# Varying an Antibody Against a DUF3052 Protein

Our target was a DUF3052 domain-containing protein from Alphaproteobacteria. The site centered on a helix presenting both acidic and small nonpolar side chains, bordered by a second helix and nearby loops and strands.

Target sequence: MRTSSPAGYSGRPLVAKLGFKPGWSVRAINPPPHYADLMAEAVDIRFDPDARDADAAHLFLHGPEPLAEVAATEIAHLRPGGMLWLSWAKKSSPRHAGITEDLLRAEVLPLGWVDVKVCAVDADWSGLKFLRRRG

Starting antibody Fv: VH: EVQLVESGGGLVQPGRSLRLSCAASGFTGIILWSNWVRQAPGKGLEWVSGISGNGGSTSYADSVQGRFTISRDNGKNSLYLQMNSLRAEDTALYFCAKYVAEPGGVTVNYVWGQGTMVTVSS VL: QSELTQPRSVSGSPGQSVTISCTGSSSNIGFYVLVHWYQQHPGKAPKLLISGVSIRASGVPDRFSGSKSGNTASLTISGLQAEDEADYYCQSSDYSSSRSVFGTGTDVTVL

Here is the predicted structure of the unmutated complex.
């Protein structure tokens, strides 16, 4: 029997590790099919890819994308003070497409947003949190 | 605000070359992607080529692949299109268009120049 | 090479609403929010109306709105006015090739 919990050793649910709060609207963009299961402990959070002035966006990157344009367009749908999570497939995943943490920084930092936290989303996916740089 | 000015168009014979330029001025934000888009007389818009803001990625329409080369000079805020082996069907008004983000990354825009005319005719 | 399909023309009377469709594929419109709309009056450069499916560009009136469902994006012009008579183009990007693609264009006539 295989366990599915090694990535959650802290006991914190993923929604809390991502920093999503009750009352929020979150734009989940191209998530894996089991994303609802990953967010099973979310309370009073609306996951709506069409939300405007959203509190957060969680963008899943699947291949060769115009990454800076995609990120900037998602940022435009966030409220002031909102957060951007970018997720990519780990090297160990069969879905790995050559996307790395350093590539995400190279494309997003010039937008005036900085990475503040890394998180395993599940066995296949990593996430990197970006916030708008102050001042 | 941001202004894009194209130049380098003209009348040329088939098989010859032209080099188009696009100069950006009044810019205070980040250029995320730069494009050349053309419009033949009486026709719709056709994407020709694009280059990422840092110059690391380029792409081309099938109709121009191998004949046209997009490039940029960050020091001069300039975008170029080298057009070789020109054909009659390349006749069009060529626009420079740039996807830009304002400082802070919250507001984005697509900025267009007024175009430079390329006529390929014997 | 791919293009996005739009109706050739659409017409309406002043005050009516018109909707322009833009149909692509799961590798462009159906994949990301990279759907942009442009207005082009005769002899003029295109002007951005809507970016990212639904975000109005600065200075664009509230009567312009955008949405998408599946592989089809839509631009709706409510309260149609004479100055809305123009050509309209959608644009997206193909995630598999990083190539941009424009729609075939729609001529809007105000009756």
């Amino acid at each position: 029997m295989r366990t599915s919990s090694p990535a959650g050793y802290s006991g914190r649910p993923l929604v809390a590790k991502l920093g999503f709060k009750p009352g929020w609207s979150v734009r989940a963009i191209n998530p894996p099919p089991h994303y609802a299961d990953l967010m099973a402990e979310a309370v009073d959070i609306r996951f709506d890819p069409d939300a405007r002035d959203a509190d957060a966006a969680h963008l899943f990157l699947h291949g060769p994308e115009p990454l800076a344009e995609v990120a900037a367009t998602e940022i435009a749908h966030l409220r002031p003070g909102g957060m951007l999570w970018l997720s990519w497939a780990k090297k160990s995943s069969p879905r790995h497409a050559g996307i790395t943490e350093d590539l995400l920084r190279a494309e997003v930092l010039p937008l005036g947003w900085v990475d503040v936290k890394v998180c395993a989303v599940d066995a296949d996916w990593s996430g990197l949190k970006f916030l708008r740089r102050r001042g | 605000e941001v202004q894009l000015v194209e130049s380098g168009g003209g009348l040329v014979q088939p098989g010859r070359s032209l080099r188009l330029s696009c100069a950006a001025s009044g810019f205070t934000g980040i250029i995320l992607w730069s494009n050349w888009v053309r419009q033949a007389p009486g026709k719709g818009l056709e994407w020709v080529s694009g280059i990422s803001g840092n110059g690391g990625s380029t792409s081309y329409a099938d109709s121009v692949q191998g004949r046209f080369t997009i490039s940029r000079d960050n020091g001069k805020n300039s975008l170029y299109l080298q057009m070789n082996s020109l054909r009659a069907e390349d006749t069009a008004l060529y626009f420079c268009a740039k996807y830009v983000a304002e400082p802070g990354g919250v507001t984005v825009n697509y900025v267009w120049g007024q175009g430079t005319m390329v006529t390929v005719s014997s | 090479q791919s293009e996005l399909t739009q109706p050739r023309s659409v017409s309406g009377s002043p005050g009516q609403s018109v909707t322009i469709s833009c149909t692509g594929s799961s590798s462009n419109i159906g994949f990301y929010v990279l759907v942009h709309w442009y207005q082009q009056h005769p002899g003029k450069a295109p002007k951005l109306l809507i970016s990212g499916v639904s975000i109005r560009a600065s200075g664009v009136p509230d009567r312009f709105s955008g949405s998408k469902s599946g592989n089809t994006a839509s631009l709706t012009i409510s309260g149609l006015q004479a100055e809305d008579e123009a050509d309209y183009y959608c644009q997206s990007s193909d995630y598999s090739s990083s190539r941009s693609v424009f729609g075939t264009g729609t001529d809007v006539t105000v009756l």

Antibody residues carry the prefix HC for heavy chain or LC for light chain, and residues without a prefix belong to the target. Numbering runs sequentially along each chain, not by an antibody scheme. All the structures and binding effects here were predicted by a model, and none was measured in a laboratory. Each mutant was built on the best design so far, the baseline, and compared with it.

## 1. HC Gly105→Leu + LC Phe31→Leu

We began with a pair of changes. HC Gly105, in CDR-H3, grazed Ala72, Ile75, Leu111 and Trp113. LC Phe31, in CDR-L1, rested against Asn30 and His62, with a backbone hydrogen bond to Asn30.

The calculation disfavored the mutant and could not place it reliably on the target. Without trustworthy contacts, we could not apportion blame between the changes.

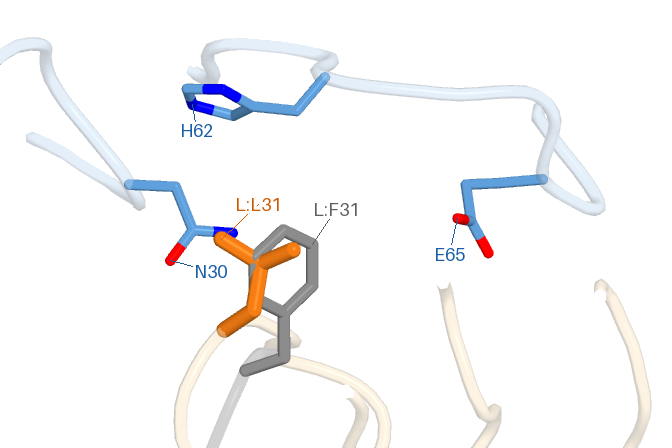
LC Phe31→Leu is shown with the old side chain gray, the new one orange, and target residues Asn30, His62 and Glu65 blue. These views use one predicted model apiece and draw its polar contacts as dashes; only those that persist from model to model count as bonds in the text.

## 2. LC Ile55→Phe

Over in CDR-L2, LC Ile55 leaned on His77, at the end of the central helix.

Predicted affinity fell, and no dependable binding arrangement emerged. Perhaps a rigid ring fitted this spot less easily than a branched aliphatic group.

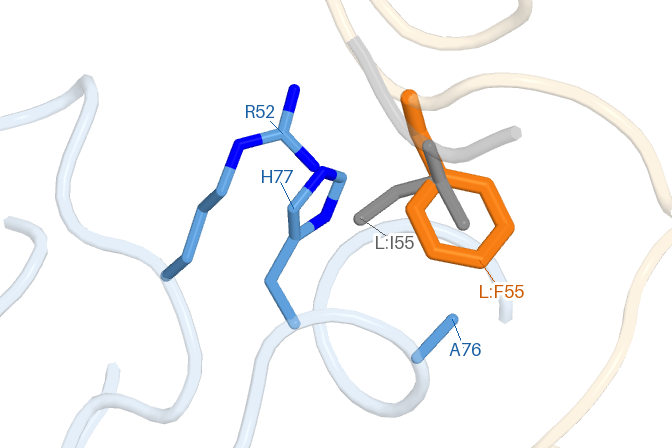
LC Ile55→Phe is shown with Arg52, Ala76 and His77.

## 3. HC Trp33→Lys + HC Gly55→Arg

HC Trp33, in CDR-H1, only brushed Glu69, while HC Gly55, in CDR-H2, had no consistent partner.

Predicted affinity rose sharply, and this mutant became the baseline. HC Lys33 lay against Glu69, and HC Arg55 just reached Leu103 and Glu107. HC Leu32 also gained Ala72 and HC Val108 gained Ala76, although some LC contacts disappeared. Both changes put positive charge near a glutamate, a plausible explanation, but neither was tested alone.

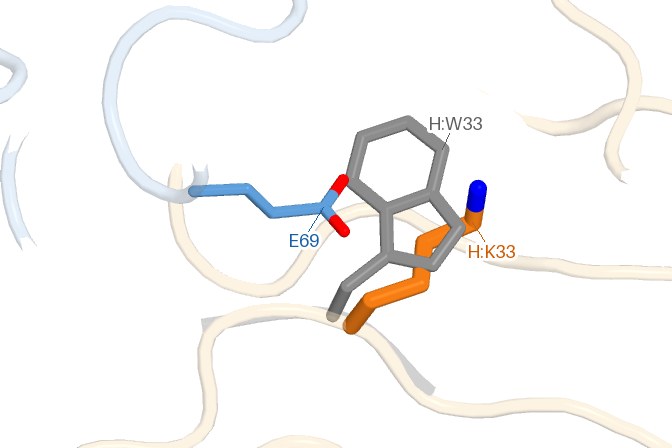
HC Trp33→Lys is shown beside Glu69.

## 4. LC Leu34→His

LC Leu34, in CDR-L1, sat against Glu69, Val70 and Thr73 on the central helix.

This change was predicted to be severely damaging. Histidine kept Val70 and Thr73 and hydrogen-bonded to Glu74, but left Glu69, and LC Phe31 no longer rested on Asn30. The polar imidazole probably replaced leucine's hydrophobic surface poorly, despite the new bond.

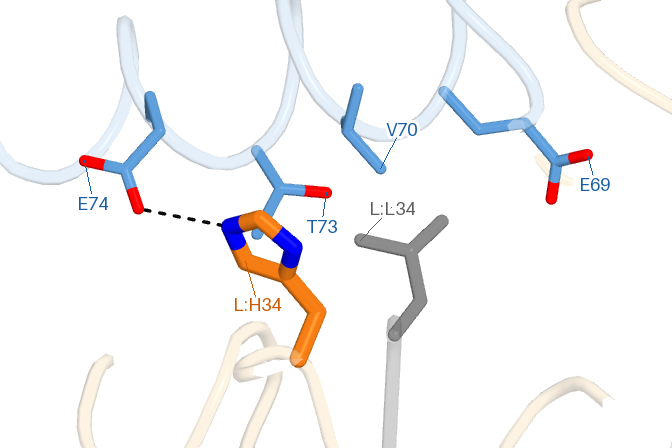
LC Leu34→His appears among Glu69, Val70, Thr73 and Glu74.

## 5. LC Ser54→Met

Back in CDR-L2, LC Ser54 formed a hydrogen bond to His77.

Methionine was predicted to be tolerated, with no clear gain, so the baseline stood. It lay along Asp50, Arg52 and His77, and its backbone bonded to Arg52. Broader packing may have offset the lost hydroxyl.

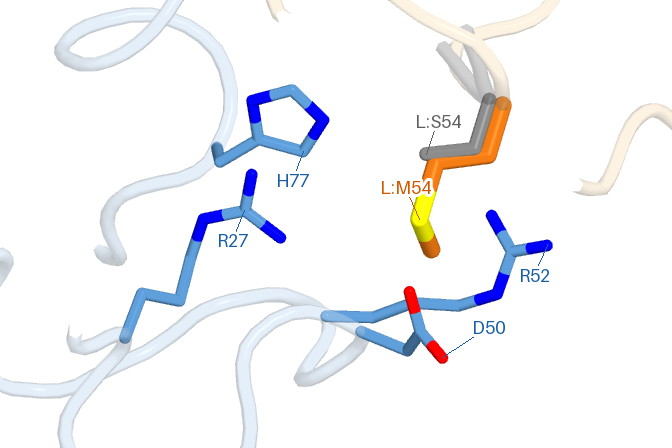
LC Ser54→Met is drawn with Arg27, Asp50, Arg52 and His77.

## 6. LC Tyr32→Arg

In this baseline, LC Tyr32 of CDR-L1 made no persistent contact with the target.

Predicted affinity was lower. Arginine found no lasting partner either, while LC Phe31 lost His62, LC Tyr95 lost Pro64, and HC Asn54 lost its hydrogen bond to Glu107. The effect seemed indirect, perhaps because the tyrosine had helped position neighboring loops.

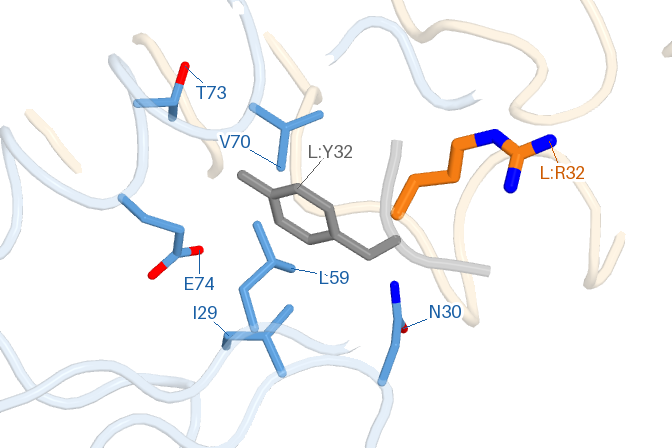
LC Tyr32→Arg appears with Ile29, Asn30, Leu59, Val70, Thr73 and Glu74.

## 7. LC Gly52→Arg

LC Gly52, in CDR-L2, lay in light contact with Thr73 and His77.

The calculation strongly disfavored arginine and gave no reliable complex. Lacking a side chain, glycine probably let the loop approach the helix more closely than a long residue could.

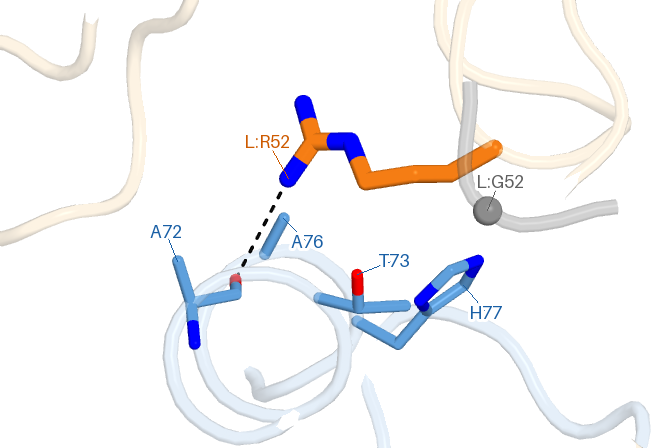
LC Gly52→Arg is shown near Ala72, Thr73, Ala76 and His77.

## 8. LC Leu34→Tyr

Here we returned to LC Leu34 and its contacts with Glu69, Val70 and Thr73.

Predicted affinity was essentially unchanged, and leucine stayed. Tyrosine covered Val70, Thr73 and Glu74 and hydrogen-bonded to Glu74. LC Tyr32 gained His62 and LC Tyr95 gained Pro66, but HC Lys33 lost its packing with Glu69. Since histidine had also bonded to Glu74, tyrosine's larger nonpolar surface was the likelier reason it fared better.

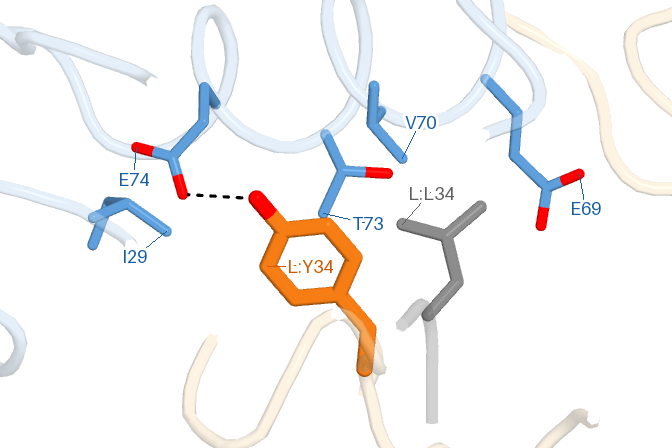
LC Leu34→Tyr is drawn with Glu69, Val70, Thr73 and Glu74.

## 9. LC Ile55→Glu

By now LC Ile55 touched both Ala76 and His77.

With glutamate, predicted affinity fell. The new residue kept only His77, and HC Asn54 lost its bond to Glu107, although LC Val33 gained Thr73 and Glu74. Together with the phenylalanine result, this suggested a preference for a medium-sized aliphatic side chain.

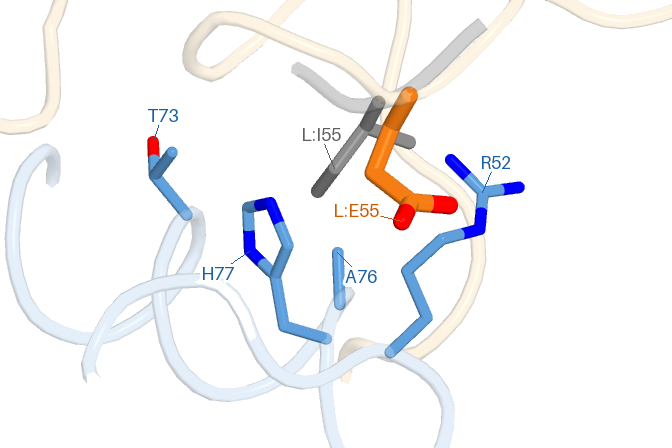
LC Ile55→Glu appears beside Arg52, Thr73, Ala76 and His77.

## 10. HC Gly104→Ile + LC Leu34→Tyr

HC Gly104, in CDR-H3, used its backbone to hydrogen-bond with Trp113 and the backbone of Leu111. LC Leu34 still met Glu69, Val70 and Thr73.

The pair was disfavored by the calculation. HC Ile104 traded those bonds for a backbone bond to Arg132, LC Tyr34 again bonded to Glu74, and HC Lys33 again lost its packing with Glu69. Because the tyrosine alone had been neutral, isoleucine was the likely cause, its branching perhaps restricting the loop's shape.

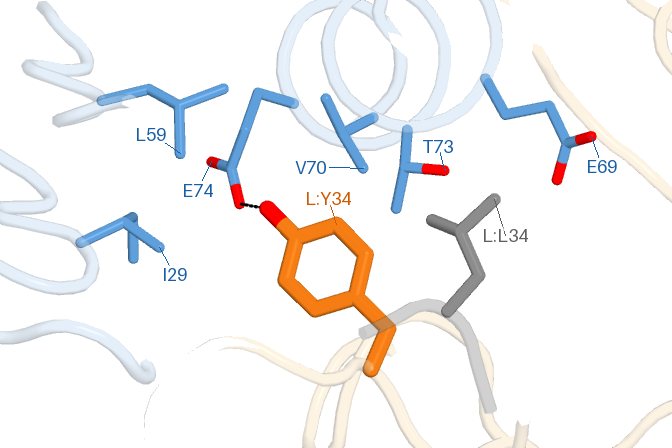
LC Leu34→Tyr is shown with Ile29, Leu59, Glu69, Val70, Thr73 and Glu74.

## 11. LC Gly52→Tyr

This mutant put an aromatic ring where LC Gly52 skimmed Thr73 and His77.

Predicted affinity was far lower. Tyrosine pressed against Thr73, and HC Arg55 gained a backbone bond to Glu107. However, HC Gly104 lost its bonds to Leu111 and Trp113, and HC Asn54 its bond to Glu107. Bulk here may have shifted the whole antibody, consistent with the arginine result.

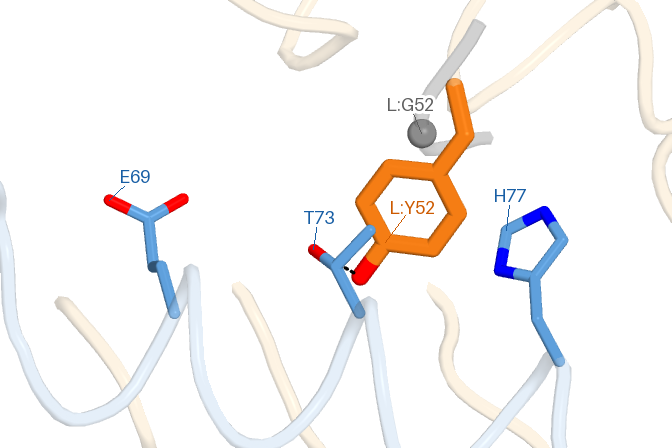
LC Gly52→Tyr is drawn near Glu69, Thr73 and His77.

## 12. HC Tyr99→Leu

HC Tyr99, in CDR-H3, lay against Glu69 and hydrogen-bonded to Thr73.

Predicted affinity fell steeply. Leucine retained Glu69 but had no hydroxyl for Thr73. HC Leu32 also lost Ala72, HC Lys33 its packing with Glu69, and HC Asn54 its bond to Glu107. The tyrosine apparently both anchored the helix and supported the surrounding contacts.

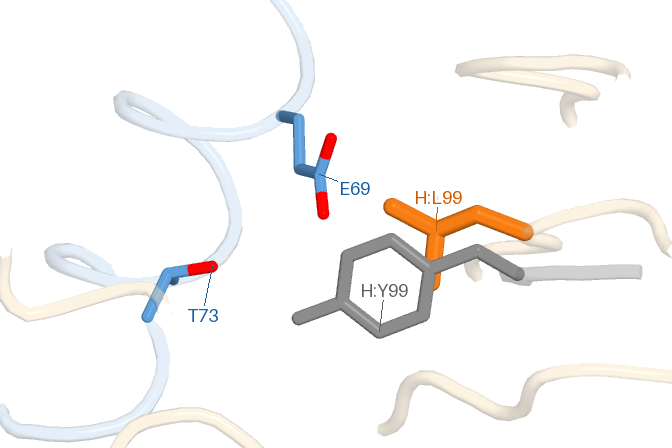
HC Tyr99→Leu appears with Glu69 and Thr73.

## 13. HC Gly105→Ser

HC Gly105 made only glancing contact with Ala72, Ile75, Ala76, Leu111 and Trp113.

Serine was predicted to be advantageous and entered the baseline. It merely brushed Arg132, so its own contacts did not explain the gain. HC Val106 picked up Ile75, LC Val33 Thr73, and LC Leu34 Pro66, while HC Asn54 lost its bond to Glu107. A small adjustment of the loop may have improved packing elsewhere.

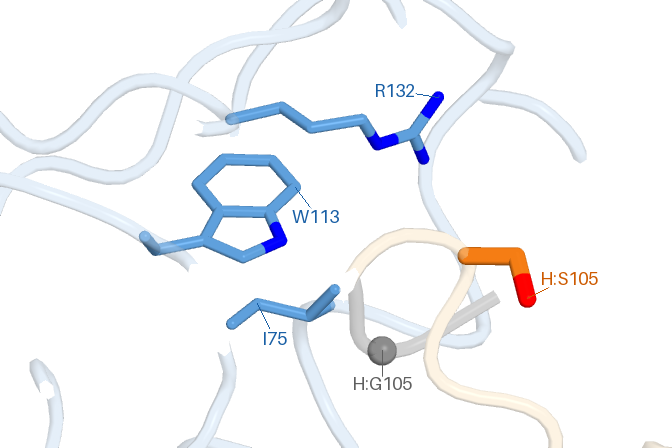
HC Gly105→Ser is shown with Ile75, Trp113 and Arg132.

## 14. HC Val108→Leu

Further along CDR-H3, HC Val108 rested on Ala72 and Ala76.

The calculation favored leucine, and it was carried forward. It kept both alanines and added Thr73. Elsewhere, HC Asn54 exchanged a bond to Ala106 for a backbone bond to Glu107, HC Arg55 lost Glu107, and LC Phe31 lost His62. The longer side chain probably filled the space over the small alanines more completely.

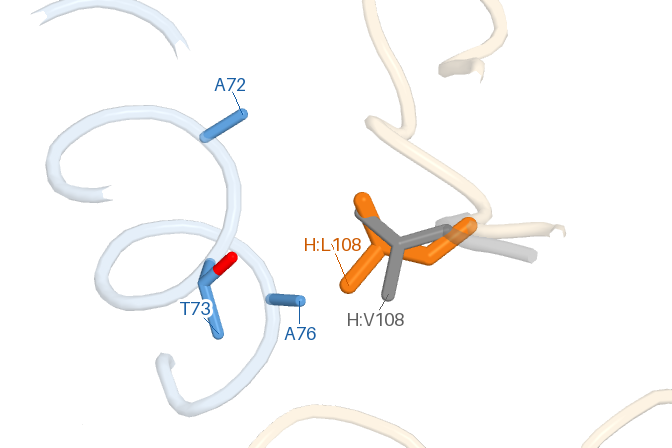
HC Val108→Leu is drawn against Ala72, Thr73 and Ala76.

## 15. LC Phe31→Leu + LC Ser98→Met

LC Phe31 held Asn30 through packing and a backbone hydrogen bond, while LC Ser98, in CDR-L3, just reached Pro64.

The combination was predicted to be highly damaging. LC Leu31 kept no stable contact, and LC Met98 still only grazed Pro64. Despite some gains elsewhere, HC Lys33 lost its salt bridge to Glu69, HC Gly104 its bond to Arg132, and HC Leu108 its contact with Ala72. Both mutants lacking LC Phe31 were disfavored, which hinted that the ring mattered, but that change was never isolated.

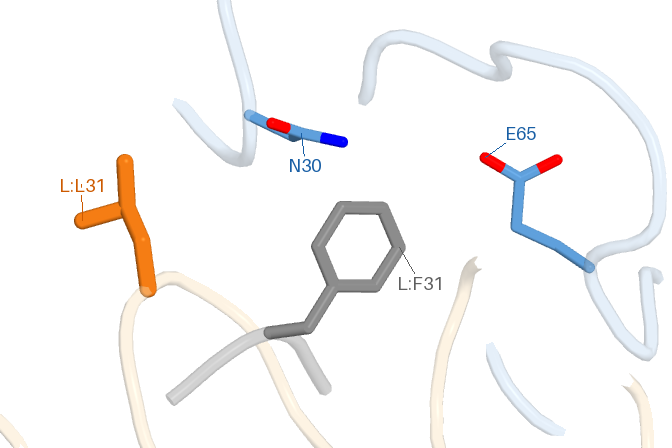
LC Phe31→Leu appears beside Asn30 and Glu65.

## What this target wanted

The best design was mutant 14, combining HC Trp33→Lys + HC Gly55→Arg + HC Gly105→Ser + HC Val108→Leu. Its interface was confidently modelled, and its predicted affinity was far higher than that of the start.

Final sequence: VH: EVQLVESGGGLVQPGRSLRLSCAASGFTGIILKSNWVRQAPGKGLEWVSGISGNRGSTSYADSVQGRFTISRDNGKNSLYLQMNSLRAEDTALYFCAKYVAEPGSVTLNYVWGQGTMVTVSS VL: QSELTQPRSVSGSPGQSVTISCTGSSSNIGFYVLVHWYQQHPGKAPKLLISGVSIRASGVPDRFSGSKSGNTASLTISGLQAEDEADYYCQSSDYSSSRSVFGTGTDVTVL

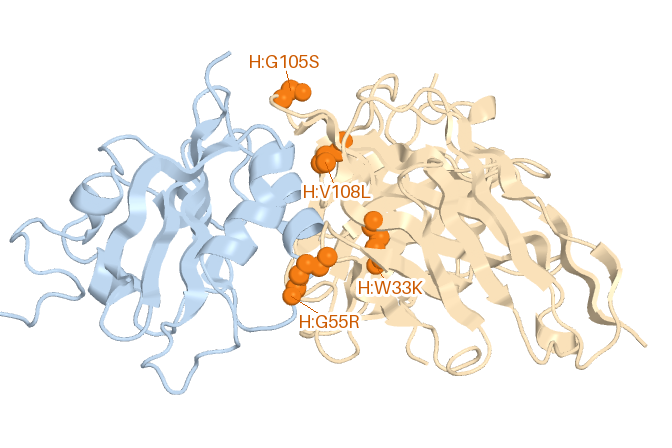
The whole final complex is shown with the target pale blue, the antibody pale orange, and side chains differing from the start as orange spheres.

The predictions favored nonpolar coverage of the central helix: leucine at HC 108 over Ala72, Thr73 and Ala76, isoleucine at LC 55 against Ala76 and His77, and leucine or tyrosine at LC 34 over Val70 and Thr73. They also favored HC Tyr99, with its hydrogen bond to Thr73, and, as a pair, HC Lys33 beside Glu69 and HC Arg55 near Leu103 and Glu107.

Where the loops approached closely, the calculation preferred small residues: glycine at LC 52 and probably HC 104, and serine at HC 105. LC 54 accepted either serine or methionine. The predictions argued against bulk at LC 52, histidine at LC 34, leucine at HC 99, phenylalanine or glutamate at LC 55, arginine at LC 32 and, less certainly, removing the ring at LC 31.